# Reworking a nanobody against a DUF3006 domain protein, one substitution at a time

The target here is a DUF3006 domain-containing protein from Bacillales, a small protein from a family named for its unknown function. The sequence used may be just one domain of it.

Target sequence: MSKKYTLDRIEEGKYVFLEYPEEENQLLIQVDQVDEIFHEGDIVSISSEEQQYRIELLIDETHITREKVNNLLEKLKNKK

The binder is a nanobody of 112 residues, numbered sequentially along the chain rather than by an antibody scheme.

Starting design: EVQLVESGGGLVQAGGSLRLSCVASGIGHLSPLMAWYRQPPGNERDWVATIYYEELIYADSVKGRFTVSRDNAKNTLYLQMNSLEPEDTATYYCWDFFKEIWGQGTLVTVSS

All the structures below are computer models, and whenever I say binding rose or fell, that is a calculated forecast, not something seen at the bench.

In the starting model, the nanobody sat across two different kinds of surface. One was a greasy helix face on the target, made of Val69, Leu72, Leu73 and Leu76, with Lys77 at its edge. The binder covered it with Leu33 from CDR1, Tyr52, Glu55 and Ile57 from CDR2, and Phe97 and Phe98 from CDR3. The other was polar and mostly acidic: target Glu22, Glu23 and Glu24 in and beside one loop, plus Asp8 and Glu40 nearby. Here the binder offered Ser31, Tyr53 and Lys99, the last in a salt bridge with target Glu23. Each round below tried its substitutions on the best design so far, which I'll call the parent.

## Round 1: Y52F

Tyr52 is in CDR2, and in the parent its ring rested against Val69 and Leu73 on the target helix. Phenylalanine keeps the ring and drops only the hydroxyl. With Y52F applied, binding was predicted to go down, so the parent stayed as it was. The model gave no placement of Phe52 reliable enough to read contacts from. Since the hydroxyl is the only difference, the tyrosine's polar group probably matters, though the contacts don't show how.

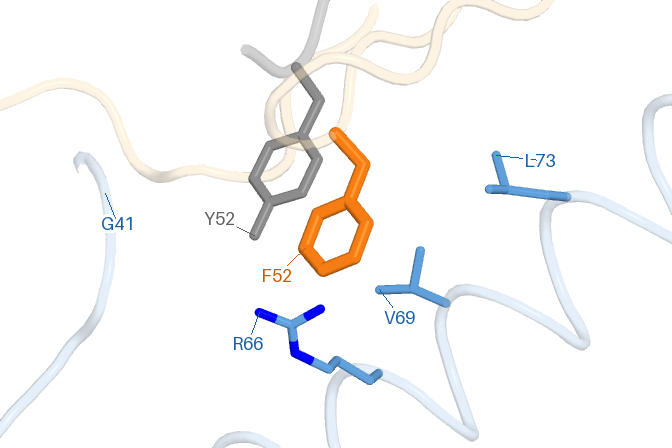
Close-up of Y52F, with the old side chain in gray, the new one in orange and target residues Gly41, Arg66, Val69 and Leu73 in blue. Here and below, any dashes link polar atoms that lie close in one sampled model; the text goes by what most predictions agree on, which may be fewer bonds.

## Round 2: I57M

Ile57, also in CDR2, lay against Leu73, Leu76 and the Lys77 side chain at the far end of the target helix. Methionine is still hydrophobic, but longer and more flexible. Once I57M was introduced, the binder became a weaker one by prediction, and the parent was kept. Again the variant's pose was too uncertain to list new contacts. One plausible reason is that a floppy chain pays more to be held still than a compact, branched one.

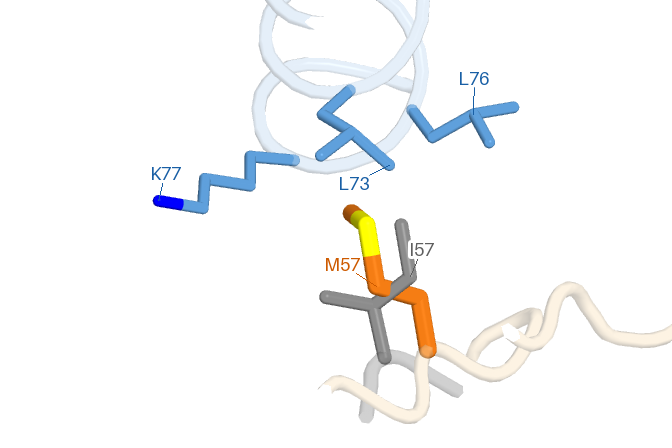
Close-up of I57M beside target residues Leu73, Leu76 and Lys77.

## Round 3: P32R

Pro32 is in CDR1, where it made only slight contact with target Asp8 and Glu23. Arginine swaps a rigid, nonpolar residue for a long, positively charged one. In silico, the P32R variant's affinity improved greatly over the parent, so Arg32 was carried forward. The new side chain skimmed Thr6, Asp8, Glu23, Gly41 and Thr65 on the target, and the binder's Phe98 picked up Thr65. In exchange, Tyr53 lost its side-chain hydrogen bonds to the backbone of Leu7 and Gly41. A polar side chain probably suits this acidic neighborhood better than proline, but such light contacts don't account for so large a gain.

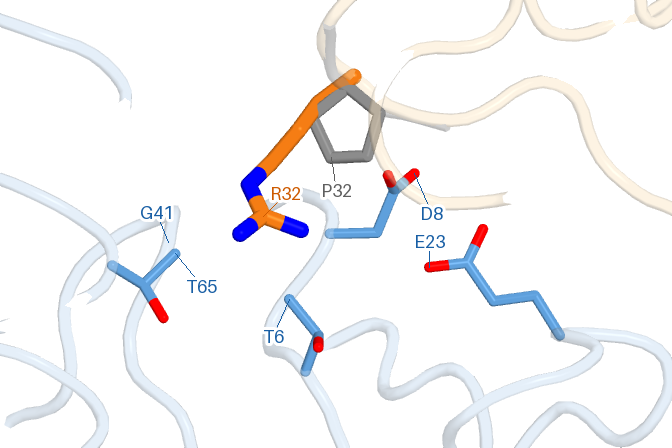
Close-up of P32R with target residues Thr6, Asp8, Glu23, Gly41 and Thr65.

## Round 4: Y53R

In the new parent, Tyr53 of CDR2 hydrogen-bonded through its side chain to the backbone of target Asp8 and lay against Asp8 and Glu40. The substitution put a second arginine in this region, alongside Arg32. If Y53R is applied to this parent, the forecast is that binding goes down; it was not kept. Arg53 did form a salt bridge with target Glu40, while Arg32 moved against Asp8 and Leu33 gained Leu72. The tyrosine's contacts with Asp8 were gone, and two positive side chains close together may have repelled each other, which would offset the new bridge.

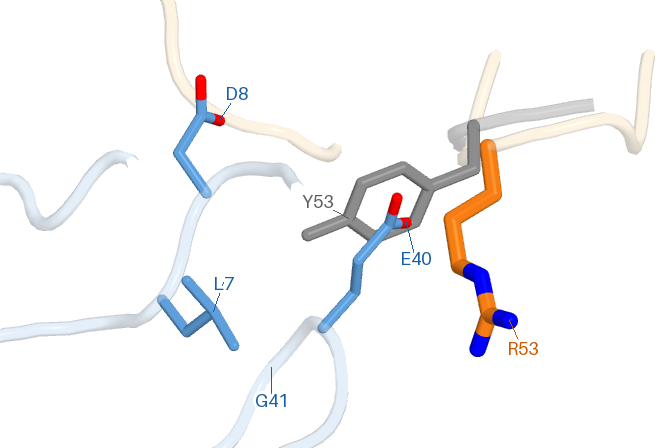
Close-up of Y53R with target residues Leu7, Asp8, Glu40 and Gly41.

## Round 5: R32S

This round returned to position 32, where Arg32 was making its scattered light contacts with Thr6, Asp8, Glu23, Gly41 and Thr65. Serine is small, polar and uncharged. Once R32S was introduced, the binder was predicted to be neither tighter nor weaker, and the parent kept its arginine. Ser32 made two hydrogen bonds to target Glu23, one from its backbone and one from its side chain. Ser31 now touched Glu23 too, and Tyr53 regained Leu7's backbone and Gly41. Against that, Ile27 lost Glu24, Thr50 lost Leu76 and Tyr52 lost Leu73. The gains and losses may simply have balanced.

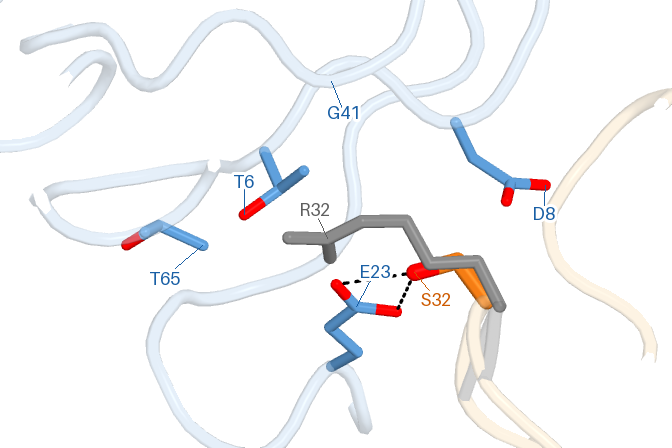
Close-up of R32S with target residues Thr6, Asp8, Glu23, Gly41 and Thr65.

## Round 6: Y53T

Tyr53 was still bonded to the backbone of target Asp8 and resting on Asp8 and Glu40. Threonine keeps a hydroxyl but has no ring and far less reach. In silico, the Y53T variant's affinity declined relative to the parent, and the substitution was dropped. Thr53 kept only a faint touch on Glu40. His29 gained Glu24 and Arg32 gained Asp8, but evidently not enough to compensate. The likely reason is size: threonine is too short to replace what the tyrosine was doing.

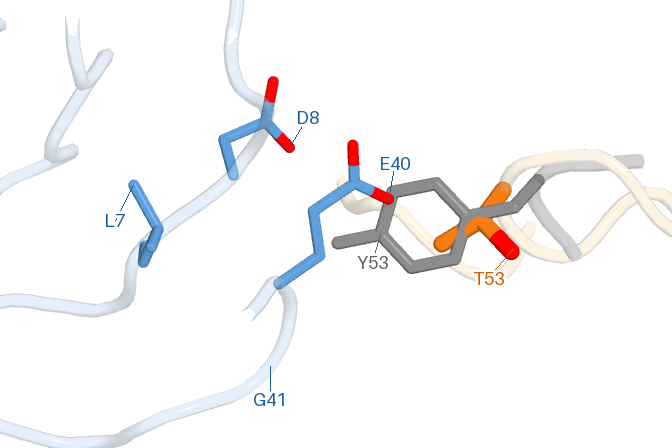
Close-up of Y53T with target residues Leu7, Asp8, Glu40 and Gly41.

## Round 7: F97Y

Phe97 in CDR3 sat against Leu72 on the target helix. Tyrosine adds a hydroxyl to the same ring. If F97Y is applied, binding is expected to stay about flat, so the parent remained in place. Tyr97 rested on Leu72 just as the phenylalanine had. The shared aromatic ring probably does the work here, with the added hydroxyl neither helping nor hurting much.

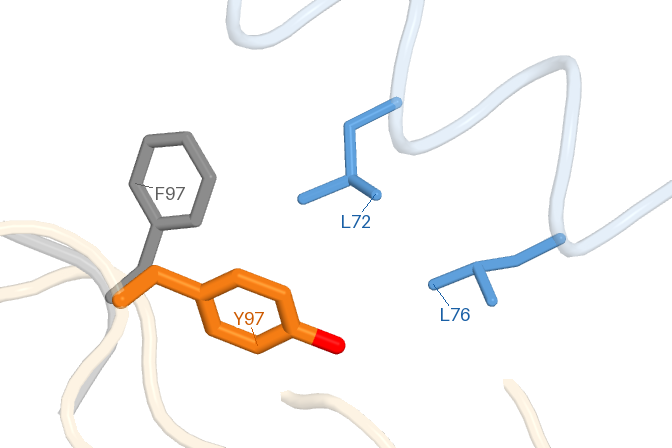
Close-up of F97Y with target residues Leu72 and Leu76.

## Round 8: I27K + E55L

Two substitutions went in together. Ile27, in CDR1, lay against target Glu24, and lysine would bring a positive charge there. Glu55, in CDR2, held a salt bridge with target Lys77, and leucine would trade that charge for a greasy side chain. Once I27K + E55L was introduced, the binder became a weaker one in the model, and neither change was kept. Lys27 only grazed Glu23 and Glu24, without a salt bridge. Leu55 settled on Leu73, where Ile57 lost its own contact, while Leu33 gained Leu72. Losing the bridge to Lys77 is a reasonable suspect, but the pair can't be separated on this evidence.

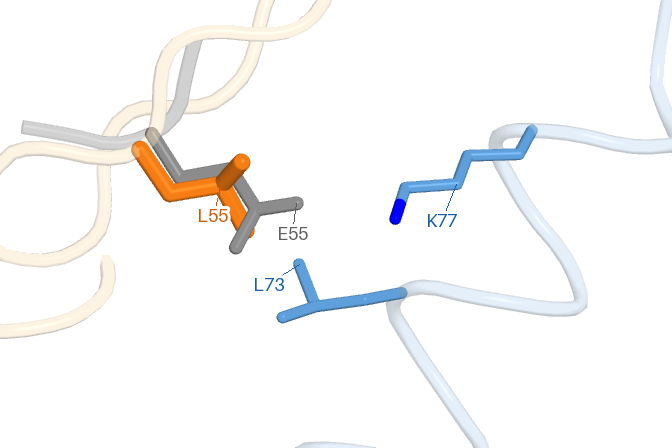
Close-up of E55L with target residues Leu73 and Lys77.

## Round 9: R32S + E100Q

R32S came back, this time with a partner. Arg32 still had its light contacts around Asp8 and Glu23, while Glu100 in CDR3 had no steady contact with the target. Glutamine is close to glutamate in size but carries no charge. In silico, the R32S + E100Q variant's affinity improved over the parent, so both substitutions were carried forward. Ser32 again made its backbone and side-chain hydrogen bonds to target Glu23, and Ser31 touched Glu23 as well. Leu33 gained Leu72 and Tyr53 bonded to Leu7's backbone, while Ile27, Thr50 and Tyr52 each lost a contact. Gln100 itself touched nothing steadily. R32S alone had come out level, so the gain points to E100Q or to the pairing. Removing a negative charge from a binder facing so many glutamates is a plausible reason.

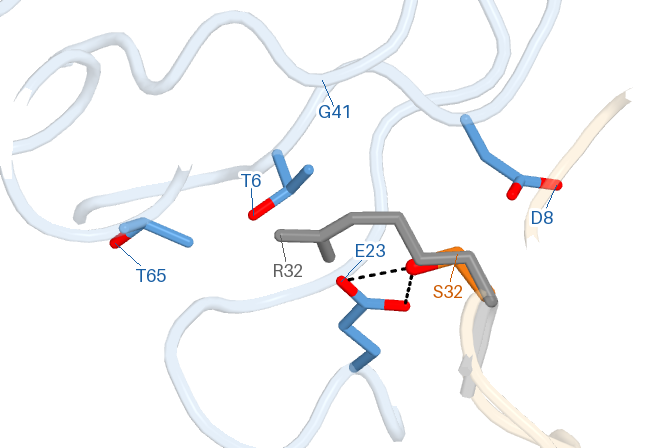
Close-up of R32S with target residues Thr6, Asp8, Glu23, Gly41 and Thr65.

## Round 10: I27V + K99P

In the new parent, Ile27 lightly touched target Glu24 and Asn25. Lys99 in CDR3 did more: its side chain hydrogen-bonded to the backbone of Glu22 and lay along Glu22 and Glu24. Valine is a slightly trimmed isoleucine, while proline removes lysine's charge and stiffens the loop. With I27V + K99P applied, binding was predicted to drop sharply, and the parent stood. Val27 rested on Glu24 and Pro99 on Glu22 and Glu23, but Ser32 lost both hydrogen bonds to Glu23, making a backbone one to Asp8 instead. Leu33 also lost Leu72, though Thr50 and Tyr52 regained helix contacts. Loss of the positive charge among glutamates is the likelier culprit, but the two changes weren't tested apart.

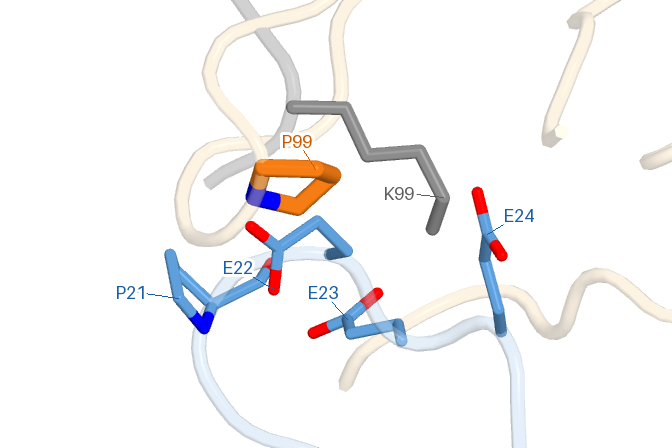
Close-up of K99P with target residues Pro21, Glu22, Glu23 and Glu24.

## Round 11: L33Y + Y52D

Both positions face the target helix. Leu33 lay against Val69 and Leu72, and Tyr52 against Val69. The pair would place a bulkier ring at 33 and a small negative charge at 52. Once L33Y + Y52D was introduced, the binder became a far weaker one by prediction, and the parent was retained. No trustworthy pose came out, so there are no new contacts to describe. A charged aspartate facing a hydrophobic helix is an obvious mismatch, though L33Y may share the blame.

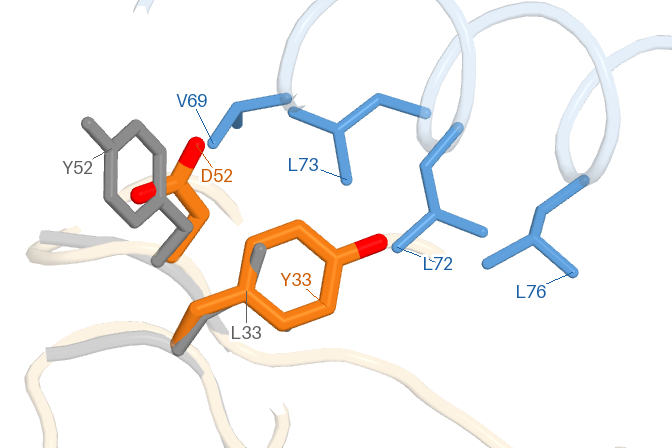
Close-up of L33Y and Y52D, with the variant laid onto the earlier design's pose, near target residues Val69, Leu72, Leu73 and Leu76.

## Round 12: Y53N + K99H

Tyr53 was bonded to Leu7's backbone and resting on target Asp8, Glu40 and Gly41. Lys99 held its place on Glu22 and Glu24. Asparagine is much smaller than tyrosine, and histidine is shorter than lysine and mostly uncharged at neutral pH. In silico, the Y53N + K99H variant's affinity declined steeply relative to the parent, and neither was kept. The pose was again too uncertain to read. Less reach at 53 and less charge at 99 could each contribute, in unknown shares.

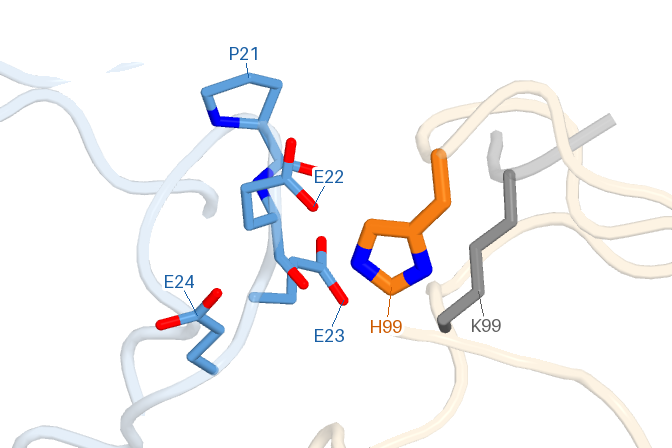
Close-up of K99H with target residues Pro21, Glu22, Glu23 and Glu24.

## Round 13: S32H

Ser32 held target Glu23 with two hydrogen bonds, one from its backbone and one from its side chain. Histidine is polar too, but much bulkier. If S32H is applied to the parent, binding is forecast to go down by a wide margin; the serine stayed. His32 turned to Thr6, and both bonds to Glu23 disappeared. Phe98 also lost Glu22, while Tyr52 gained Leu73. The larger side chain probably could not keep serine's close fit to Glu23.

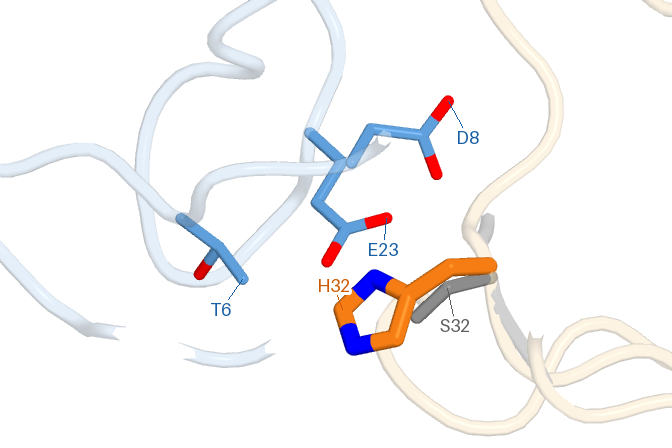
Close-up of S32H with target residues Thr6, Asp8 and Glu23.

## Round 14: S32M

The same serine, with the same pair of bonds to target Glu23, was next exchanged for methionine, which is long and nonpolar. Once S32M was introduced, the binder became a much weaker one in the calculation, and the parent was unchanged. Met32 also ended up against Thr6, with both hydrogen bonds lost. Ser31 let go of Glu23 and Phe98 of Glu22. Thr50 gained Leu76, and binder Glu54 no longer sat close to the like-charged target Glu40, yet neither rescued the design. A greasy side chain has little to offer a glutamate.

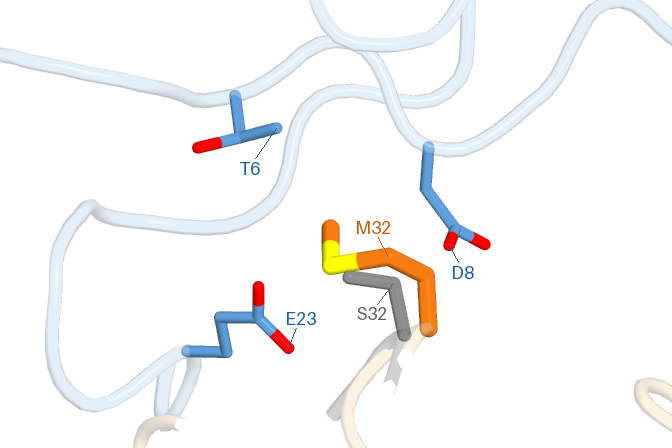
Close-up of S32M with target residues Thr6, Asp8 and Glu23.

## Round 15: Y52V

Tyr52 was resting against Val69 on the target helix. Valine is hydrophobic as well, but small and without a ring. In silico, the Y52V variant's affinity fell far below the parent's, so the tyrosine was kept. Val52 reached Leu73 instead of Val69. Elsewhere, His29 lost Leu18, Tyr53 lost its bond to Leu7's backbone, and Glu55 lost its salt bridge with Lys77. Valine probably fills too little of the space the aromatic ring had occupied.

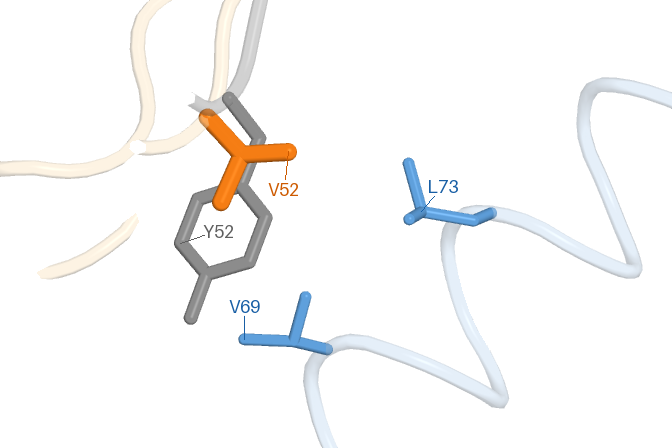
Close-up of Y52V with target residues Val69 and Leu73.

## Round 16: S31G

Ser31 in CDR1 lay against target Glu23, next door to the well-bonded Ser32. Glycine removes the side chain entirely. With S31G applied, binding was predicted to hold about level, and the parent stayed put. Gly31 just brushed Glu23, and His29 lost Leu18. The serine's side chain seems to add little here.

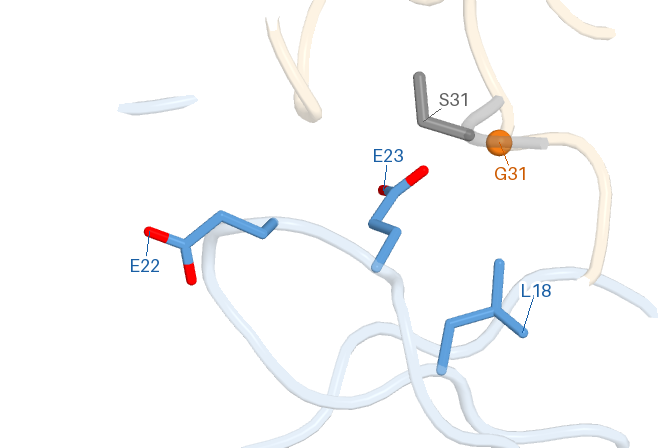
Close-up of S31G with target residues Leu18, Glu22 and Glu23.

## Round 17: Y53R

This substitution had been tried when position 32 was arginine; now position 32 was serine and position 100 glutamine. Tyr53 was bonded to Leu7's backbone and lying on target Asp8, Glu40 and Gly41. Once Y53R was introduced, the binder became a tighter one by prediction, and Arg53 was carried forward. Its side chain formed a salt bridge with Asp8 and a hydrogen bond to Asp8's backbone. With no Arg32 nearby to repel it or compete for Asp8, the new charge may have been free to pair there, although the E100Q change also separates the two tests.

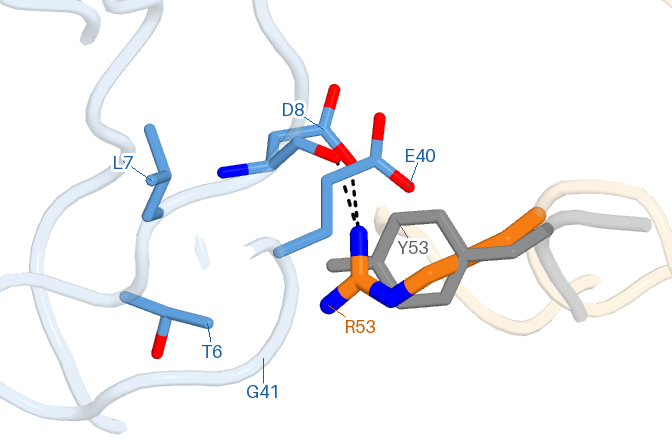
Close-up of Y53R with target residues Thr6, Leu7, Asp8, Glu40 and Gly41.

## Round 18: K99N

Lys99 now hydrogen-bonded through its side chain to the backbone of target Glu22 and Glu23 and lay along Glu22 and Glu24. Asparagine can still hydrogen-bond, but it is shorter and uncharged. In silico, the K99N variant's affinity dropped far below the parent's, and the lysine stayed. Asn99 kept Glu22 but lost Glu23 and Glu24. A new backbone bond from Glu1 to Glu24, and Thr50 touching Leu76, did not make up for it. Lysine's positive charge and longer reach are the likely losses.

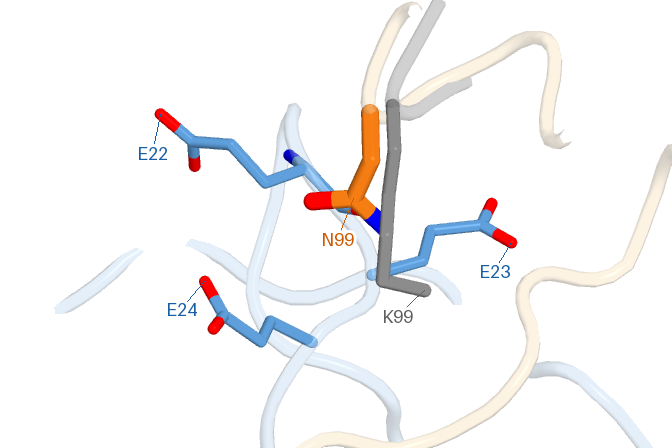
Close-up of K99N with target residues Glu22, Glu23 and Glu24.

## The final design

The best design overall was the one from round 17. It differs from the start by P32S, Y53R and E100Q, and it is predicted to bind far more strongly.

Final design: EVQLVESGGGLVQAGGSLRLSCVASGIGHLSSLMAWYRQPPGNERDWVATIYREELIYADSVKGRFTVSRDNAKNTLYLQMNSLEPEDTATYYCWDFFKQIWGQGTLVTVSS

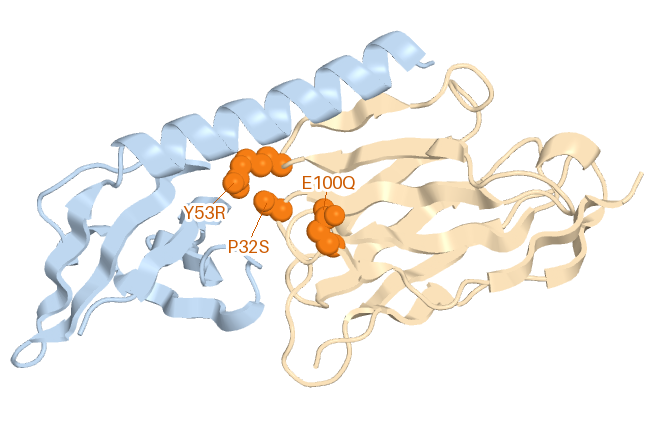
The whole final complex, with the target in pale blue, the binder in pale orange and the side chains that differ from the start as orange spheres.

## What this target wants from a binder

The predictions favor a binder that is greasy on one side and positively charged or neatly polar on the other.

Against the target helix, they favor an aromatic tyrosine at 52: phenylalanine and valine both lost, and aspartate lost as part of a pair. Isoleucine at 57 beat methionine. An aromatic ring at 97 seems to be enough, since phenylalanine and tyrosine came out level. Leucine at 33 fits well in the models, but its only replacement was tested alongside Y52D. Glu55 facing target Lys77 looks worth keeping, with the same kind of caveat.

Against the acidic side, lysine at 99 stands out. Asparagine alone cost a great deal, and proline and histidine each appeared in pairs that did badly. At 32, serine or arginine looked better than proline, while histidine and methionine fell far behind serine. Position 31 tolerates glycine.

Position 53 shows how much context counts. Arginine there was unfavorable beside Arg32 but favorable beside Ser32 and Gln100, while threonine lost outright. The predictions therefore favor one well-placed arginine near Asp8 over two crowded together. Gln100 may help by removing a negative charge, but it was never tested alone.

What to avoid, on this evidence, is a charge facing the helix, a bulky or greasy side chain at 32, and anything that takes the positive charge away from 99.